The target was the DUF4143 domain-containing protein from Cyanobacteria bacterium K_Offshore_surface_m2_239.

Target sequence: MDVVIEAGGKLLPIAIKASASPRLADCAHLRTFRADYGSQARASLLLHIGTTMEWLTADVLAVPWWRVL

Starting minibinder sequence: DPIIRKMFKDELGITSFTPLEFIEAALKVYLGGSVDIILSDGKKPRFFQINSSDELARDFYLMSLELREYFKKNDPEAYERFKKLFDEVEKKYQ

In silico complex, binder last:
Amino acid sequence: MDVVIEAGGKLLPIAIKASASPRLADCAHLRTFRADYGSQARASLLLHIGTTMEWLTADVLAVPWWRVL
Amino acid sequence: DPIIRKMFKDELGITSFTPLEFIEAALKVYLGGSVDIILSDGKKPRFFQINSSDELARDFYLMSLELREYFKKNDPEAYERFKKLFDEVEKKYQ
Repeated sequence: MDVVIEAGGKLLPIAIKASASPRLADCAHLRTFRADYGSQARASLLLHIGTTMEWLTADVLAVPWWRVL
Repeated sequence: DPIIRKMFKDELGITSFTPLEFIEAALKVYLGGSVDIILSDGKKPRFFQINSSDELARDFYLMSLELREYFKKNDPEAYERFKKLFDEVEKKYQ
């Protein structure tokens, strides 16, 4: 499921992936969304079930889901 | 996590958002497509679903099972708070 949080005209897209090994291909639709909305969506999150916390691209941060807790 | 809080602050200007509010909003968005949240600082972020497919629905369902078991074991109060939502997610997926 892909979710967007909107606040004050700014957007934060979030992808949810049940994968322990997030890959660049897993965020392709997030990157398409950001390309369409440019300055309104400067960064995005990919939540996963693995252990890594890393930028997959300059604009997509992969984060283990429990880090939101 | 400070990194996640910084992301919300930097990208959305949100500093009062709690993890439980995030989890609740995500569950409600899956069920109904969007939800508005009123934060304690008066901000009103809106969560909405932007993509849906069988693969994306399966990913959320599998993640929701992880969340359910985590709360059941480690935070029974939160589990009871969200139990109805977890049950509804399972019904919708099936």

All structures and outcomes described here were computed rather than measured.

## Trial 1: Leu67→Met

Leu67→Met was predicted to improve binding to the target. Both side chains rested against target Trp65 from the binder's third helix. Nearby, binder Ile23 moved from target Leu69 to Trp65, while binder Glu66 lost its contact with that ring. The flexible, unbranched methionine may have let the helices settle better around the tryptophan. The change was carried forward.

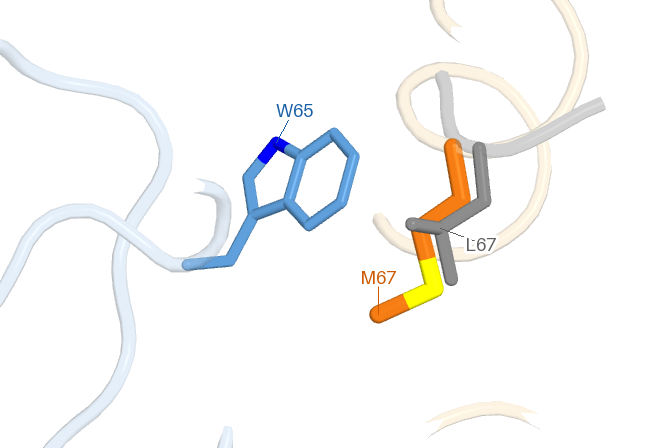
Leu67→Met beside target Trp65, with the old side chain in gray, the new one in orange and the target in blue. Here and below, any dashes link polar atoms that lie close in one sampled model; a bond that most other predictions lack is treated as absent in the text.

## Trial 2: Leu56→Arg

In this model, Leu56→Arg appeared to leave binding no better or worse. This third-helix position kept its backbone hydrogen bond with target Met1. Arginine added packing against target Met1 and His29 and a salt bridge with Asp2, but brought its positive charge close to target Lys17. Attraction and repulsion may have cancelled, and leucine stayed.

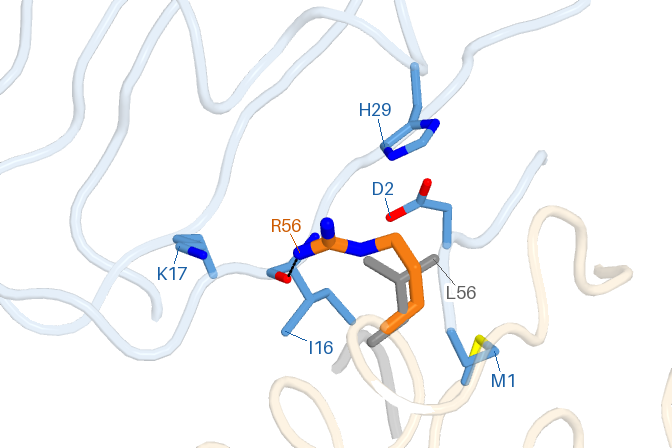
Leu56→Arg among target Met1, Asp2, Lys17 and His29.

## Trial 3: Glu66→Asn

Carrying Glu66→Asn, the binder was expected to bind much like the running best. The shorter, neutral side chain in the third helix still touched target Ile49 and added a hydrogen bond to target Trp65. Such a bond can merely replace one with water, which might explain the lack of benefit. The change was not kept.

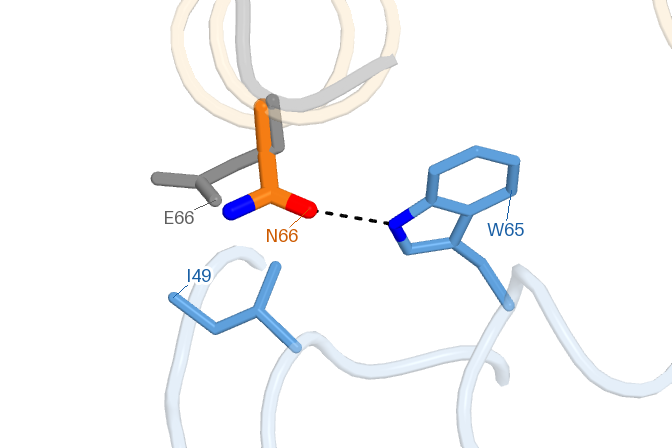
Glu66→Asn with target Ile49 and Trp65.

## Trial 4: Glu55→Asp + Leu62→Tyr

The prediction for Glu55→Asp + Leu62→Tyr was a probable wash. In the third helix, the shorter aspartate lost glutamate's salt bridge with target Lys17, and tyrosine only grazed target Ala18, where leucine had packed. Neither original contact seemed essential, although the two changes were not tested separately. The running best stood.

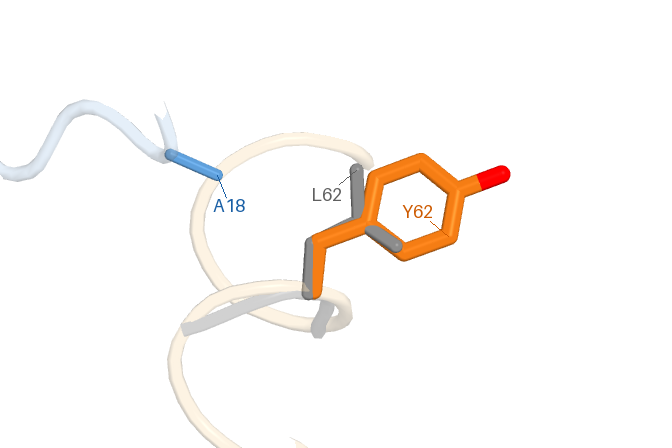
Leu62→Tyr next to target Ala18.

## Trial 5: Asn51→Lys

Modelled binding appeared unchanged by Asn51→Lys. Asparagine, on the binder's second strand, had packed against target Asp2 and hydrogen-bonded to it. Lysine only brushed target Met1, Asp2 and His29, forming no salt bridge despite its complementary charge. The contacts did not explain why this cost nothing, and asparagine remained.

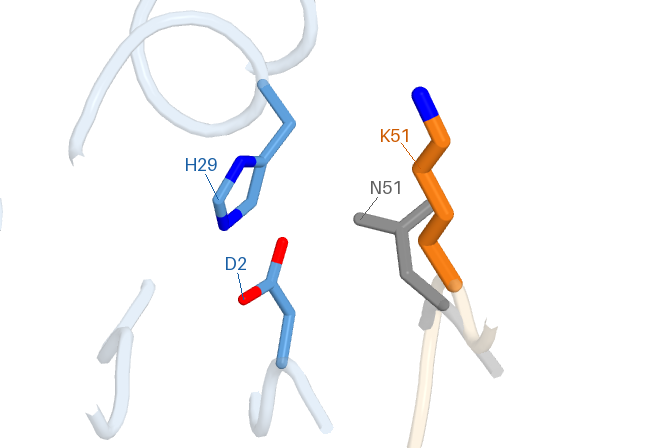
Asn51→Lys near target Asp2 and His29.

## Trial 6: Phe47→Val + Phe48→Arg

With Phe47→Val + Phe48→Arg, the design was predicted to be a stronger binder than the running best. Both positions lay on the second strand, which paired with a strand of the target. Valine kept the contact with target Val3 but gave up Ile5. Arginine preserved the backbone hydrogen bond and packing with target Val4 and added a salt bridge with Glu6.

Arginine plausibly suited this spot because its hydrocarbon stem could cover valine while its tip met the acid. The trial could not assign the gain to either change, and both were carried forward.

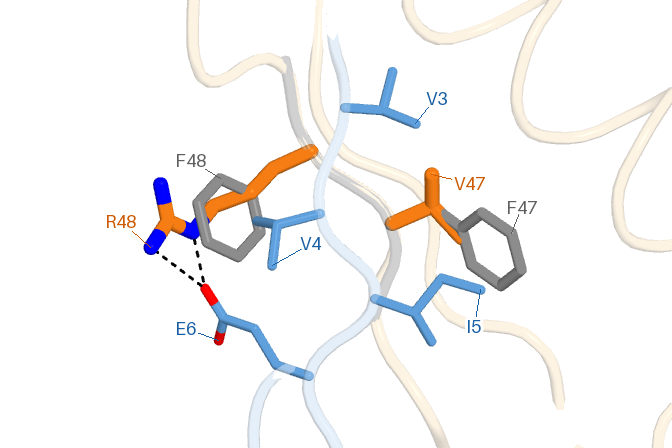
Phe47→Val + Phe48→Arg along target Val3, Val4, Ile5 and Glu6.

## Trial 7: Arg5→Lys + Met7→Ile

Arg5→Lys + Met7→Ile came out as a probable wash in predicted binding. In the first helix, Arg5 had scarcely reached target Leu69, and lysine found no steady partner. Isoleucine occupied the same hydrophobic patch as methionine, formed by target Leu12, Leu45, Trp55 and Leu61, suggesting some tolerance of shape there. Binder Asp10 and Glu11 lost their polar links to target Arg42. Neither change was retained.

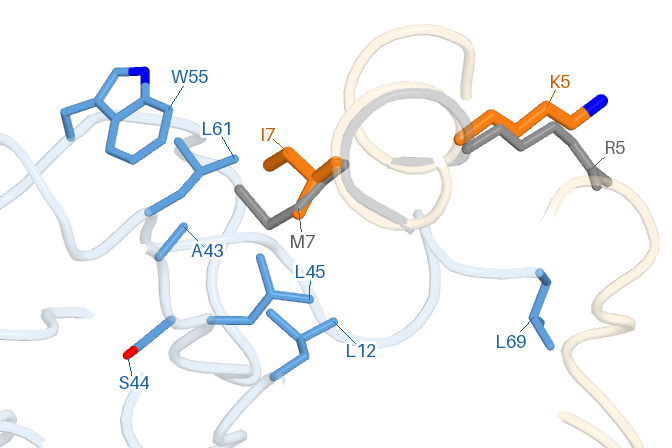
Arg5→Lys + Met7→Ile with target Leu12, Leu45, Trp55, Leu61 and Leu69.

## Trial 8: Arg46→Tyr

In the model, Arg46→Tyr seemed neither to help nor to hinder binding. This second-strand position held target Glu6 through a backbone hydrogen bond, which tyrosine preserved while adding some packing. The links to target Arg42 again disappeared without a net penalty. Backbone pairing probably mattered more here than the side chain, and arginine stayed.

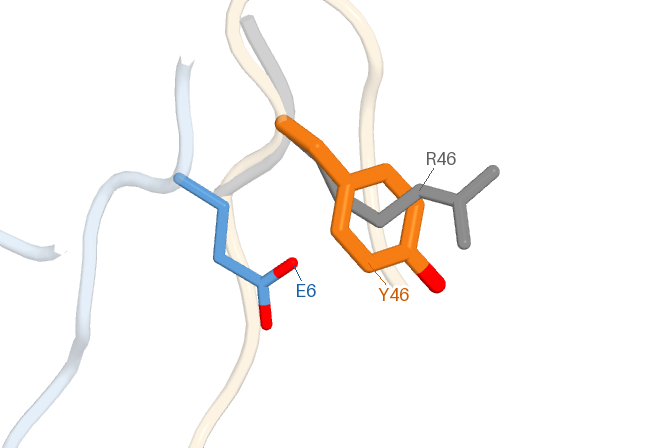
Arg46→Tyr opposite target Glu6.

## Trial 9: Phe22→Trp

Carrying Phe22→Trp, the binder was computed to be about as strong as the running best. Phenylalanine in the second helix had touched target Ile5 and Ile14, whereas the larger ring touched only Ile5. Binder Phe17 gained a contact with target Leu69, so one hydrophobic contact may have offset another. The change was dropped.

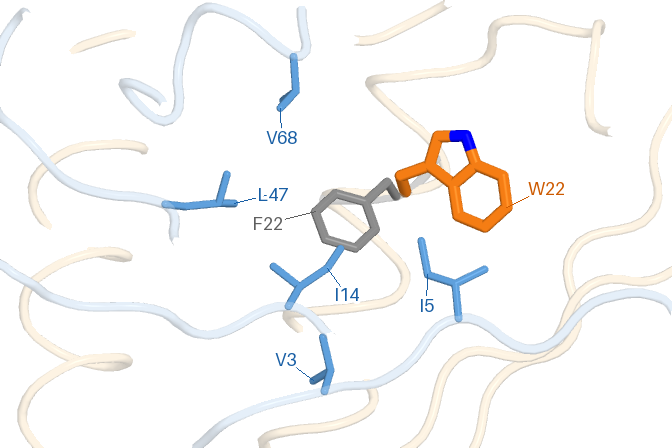
Phe22→Trp amid target Val3, Ile5, Ile14, Leu47 and Val68.

## Trial 10: Ala57→Gly

For Ala57→Gly, the predicted effect on binding was negligible. Both residues made only glancing contact with target Met1 from the third helix, so there was apparently little interface to lose. Glycine tends to destabilize helices, but no net cost showed here. The running best kept alanine.

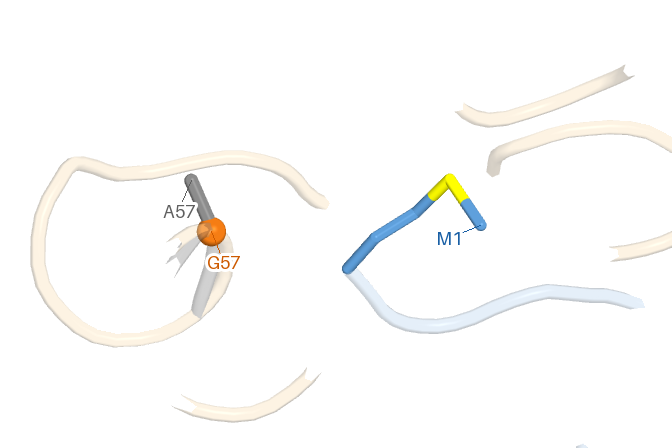
Ala57→Gly near target Met1.

## Trial 11: Phe60→Leu + Phe71→Tyr

In this model, Phe60→Leu + Phe71→Tyr appeared to leave the binder far worse at binding the target. Both changes thinned the third helix's hydrophobic contacts. Phe60 had spanned target Met1 and Ile16, but leucine reached only Met1. Phe71 had spanned target Trp65 and Leu69, but tyrosine kept only Trp65. Binder Met7 and Glu11 also lost contact with target Leu12.

The smaller leucine may have left a gap, and tyrosine's hydroxyl may have fitted poorly in nonpolar surroundings. Their effects could not be separated, and both were discarded.

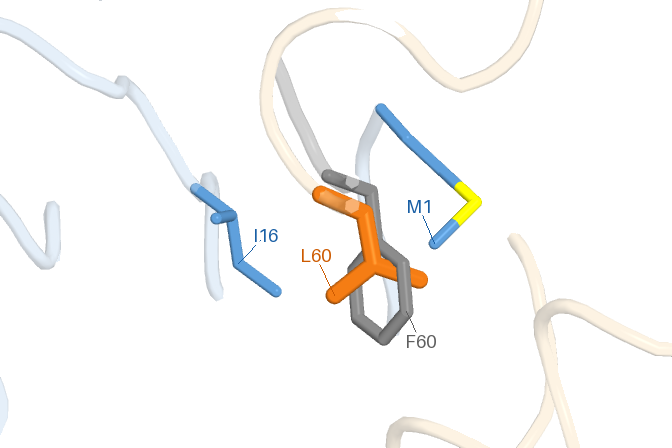
Phe60→Leu with target Met1 and Ile16.

## Trial 12: Leu56→Ala

With Leu56→Ala, the binder was expected to match the running best. Alanine gave up leucine's packing against target Asp2 and His29 but touched Met1 and kept the backbone hydrogen bond to it. Binder Asn51 picked up contacts with target His29, perhaps compensating. As with arginine earlier, the result suggested that leucine's side chain was dispensable. The change was not adopted.

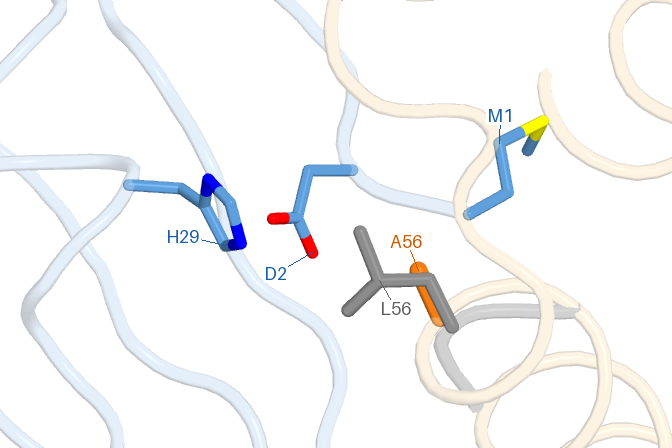
Leu56→Ala beside target Met1, Asp2 and His29.

## Trial 13: Arg5→Leu + Glu55→Trp

Arg5→Leu + Glu55→Trp was predicted to make no appreciable difference. Neither new side chain, in the first and third helices respectively, found a lasting target contact. Binder Glu55's salt bridge with target Lys17 was again lost without evident cost, supporting the inference that it contributed little. The running best stood.

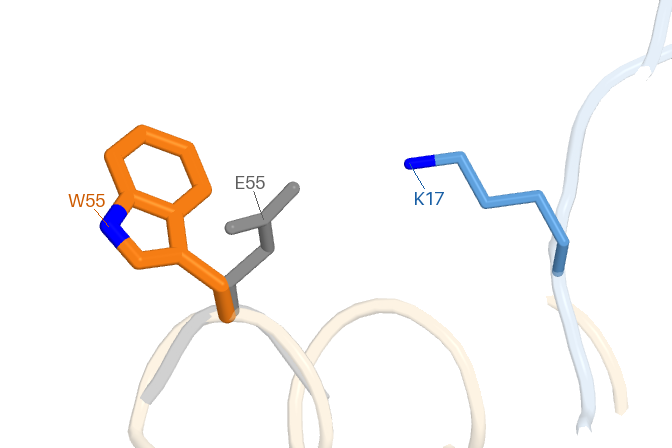
Glu55→Trp near target Lys17.

## Trial 14: Arg48→Phe + Gln49→Lys

As modelled, Arg48→Phe + Gln49→Lys left binding about where it was. Restoring phenylalanine on the second strand removed the salt bridge with target Glu6 but preserved the pairing with Val4. Lysine lay against target Met1 as glutamine had. This cast doubt on the salt bridge as the source of the gain in trial 6, although Lys49 could have masked a loss. Neither change was kept.

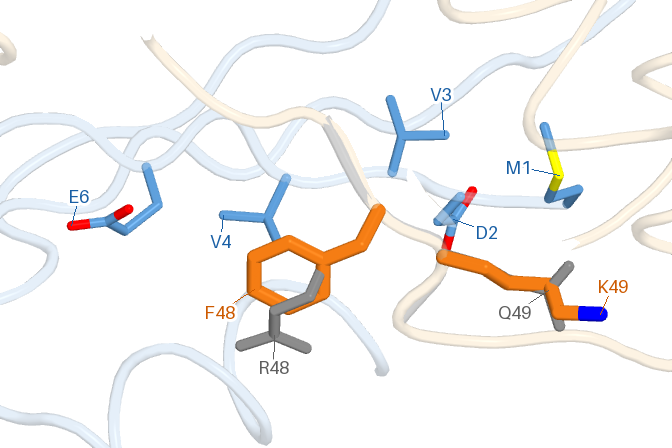
Arg48→Phe + Gln49→Lys along target Met1, Val4 and Glu6.

## Trial 15: Pro19→Ile + Tyr30→Leu

Carrying Pro19→Ile + Tyr30→Leu, the design was predicted to be a far weaker binder than the running best. Local contacts in the second helix did not explain this: isoleucine kept target Leu69 and added Val68, while leucine still touched target Met1. Elsewhere, binder Val29 lost target Met1, and binder Asn51 lost its backbone hydrogen bond with target Asp2. Removing the rigid proline or the large ring may have disturbed how the binder sat. Both changes were rejected.

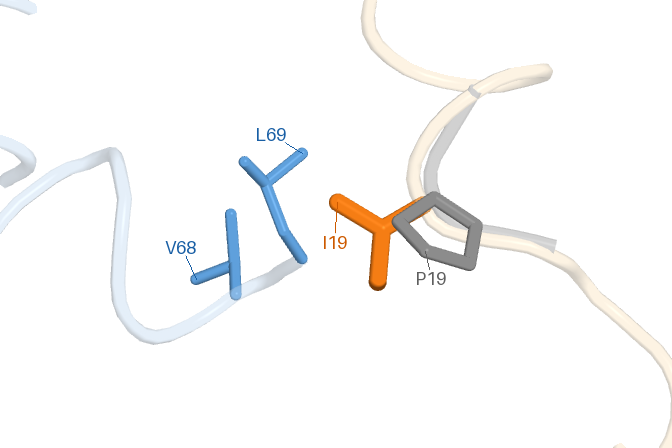
Pro19→Ile with target Val68 and Leu69.

## Trial 16: Asp1→Ser

Asp1→Ser gave a large predicted improvement in binding. At the binder's N-terminus, serine kept the backbone hydrogen bond and packing with target Arg67 but lost aspartate's salt bridge to it. No new contact accounted for the gain. A small neutral residue may have been easier to strip of water than a charged one, though that remained conjecture. The change was carried forward.

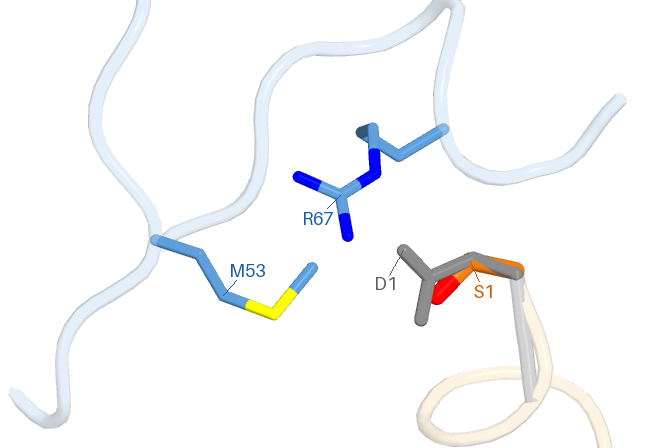
Asp1→Ser near target Met53 and Arg67.

## Trial 17: Leu56→Tyr

In this model, Leu56→Tyr appeared to make the binder worse at binding the target. Tyrosine lay against target Asp2 and Val3, but the backbone hydrogen bond with target Met1 was gone. Leucine, arginine and alanine had all preserved that bond, so the bulky, rigid ring may have pushed the backbones apart. Leucine was retained.

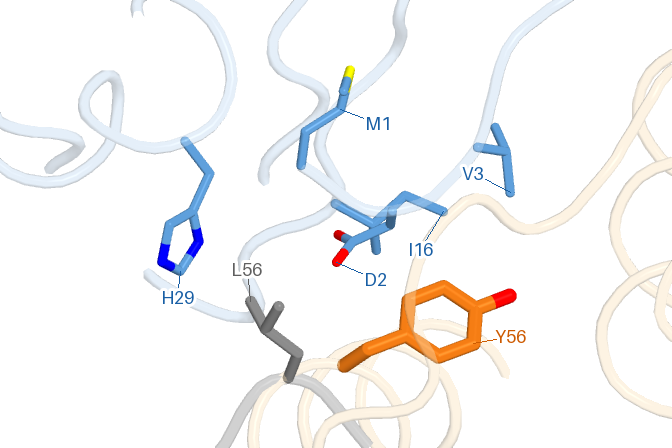
Leu56→Tyr among target Met1, Asp2, Val3 and His29.

## The best design and what the predictions favored

The best variant carried Asp1→Ser + Phe47→Val + Phe48→Arg + Leu67→Met. It was predicted to bind far better than the start, with a confidently modelled interface.

Final sequence: SPIIRKMFKDELGITSFTPLEFIEAALKVYLGGSVDIILSDGKKPRVRQINSSDELARDFYLMSLEMREYFKKNDPEAYERFKKLFDEVEKKYQ

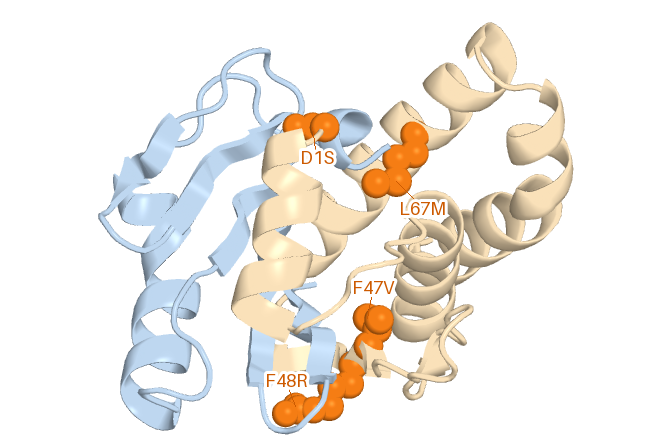
The final complex, with the target in pale blue, the binder in pale orange and the side chains that differ from the start as orange spheres.

The predictions favored a paired strand supported by hydrophobic helices. Binder Arg46, Arg48, Ile50 and Asn51 made backbone hydrogen bonds with target Glu6, Val4 and Asp2, and binder Leu56 added one with target Met1. Several side chains here could vary, with Val47 and Arg48 preferred together over two phenylalanines. Position 56 seemed to need a residue that preserved its backbone bond, making tyrosine one to avoid.

On the first helix, nonpolar Met7, Phe8 and Leu12 covered the patch around target Ile5, Leu12 and Leu45. On the third, Phe60 and Met63 met target Ile16, while Met67, Tyr70 and Phe71 gathered around target Trp65. Methionine was favored over leucine at binder position 67, and neutral serine strongly over aspartate at position 1.

The largest predicted losses came from replacing binder Phe60 and Phe71 together, or Pro19 and Tyr30 together, which argued for keeping the proline and all three rings until each was tested alone. Salt bridges were an unreliable guide, since those to target Glu6, Lys17, Arg42 and Arg67 were each lost in some variant without a net penalty. Overall, the predictions favored preserving backbone pairing and close nonpolar fit over adding charge pairs.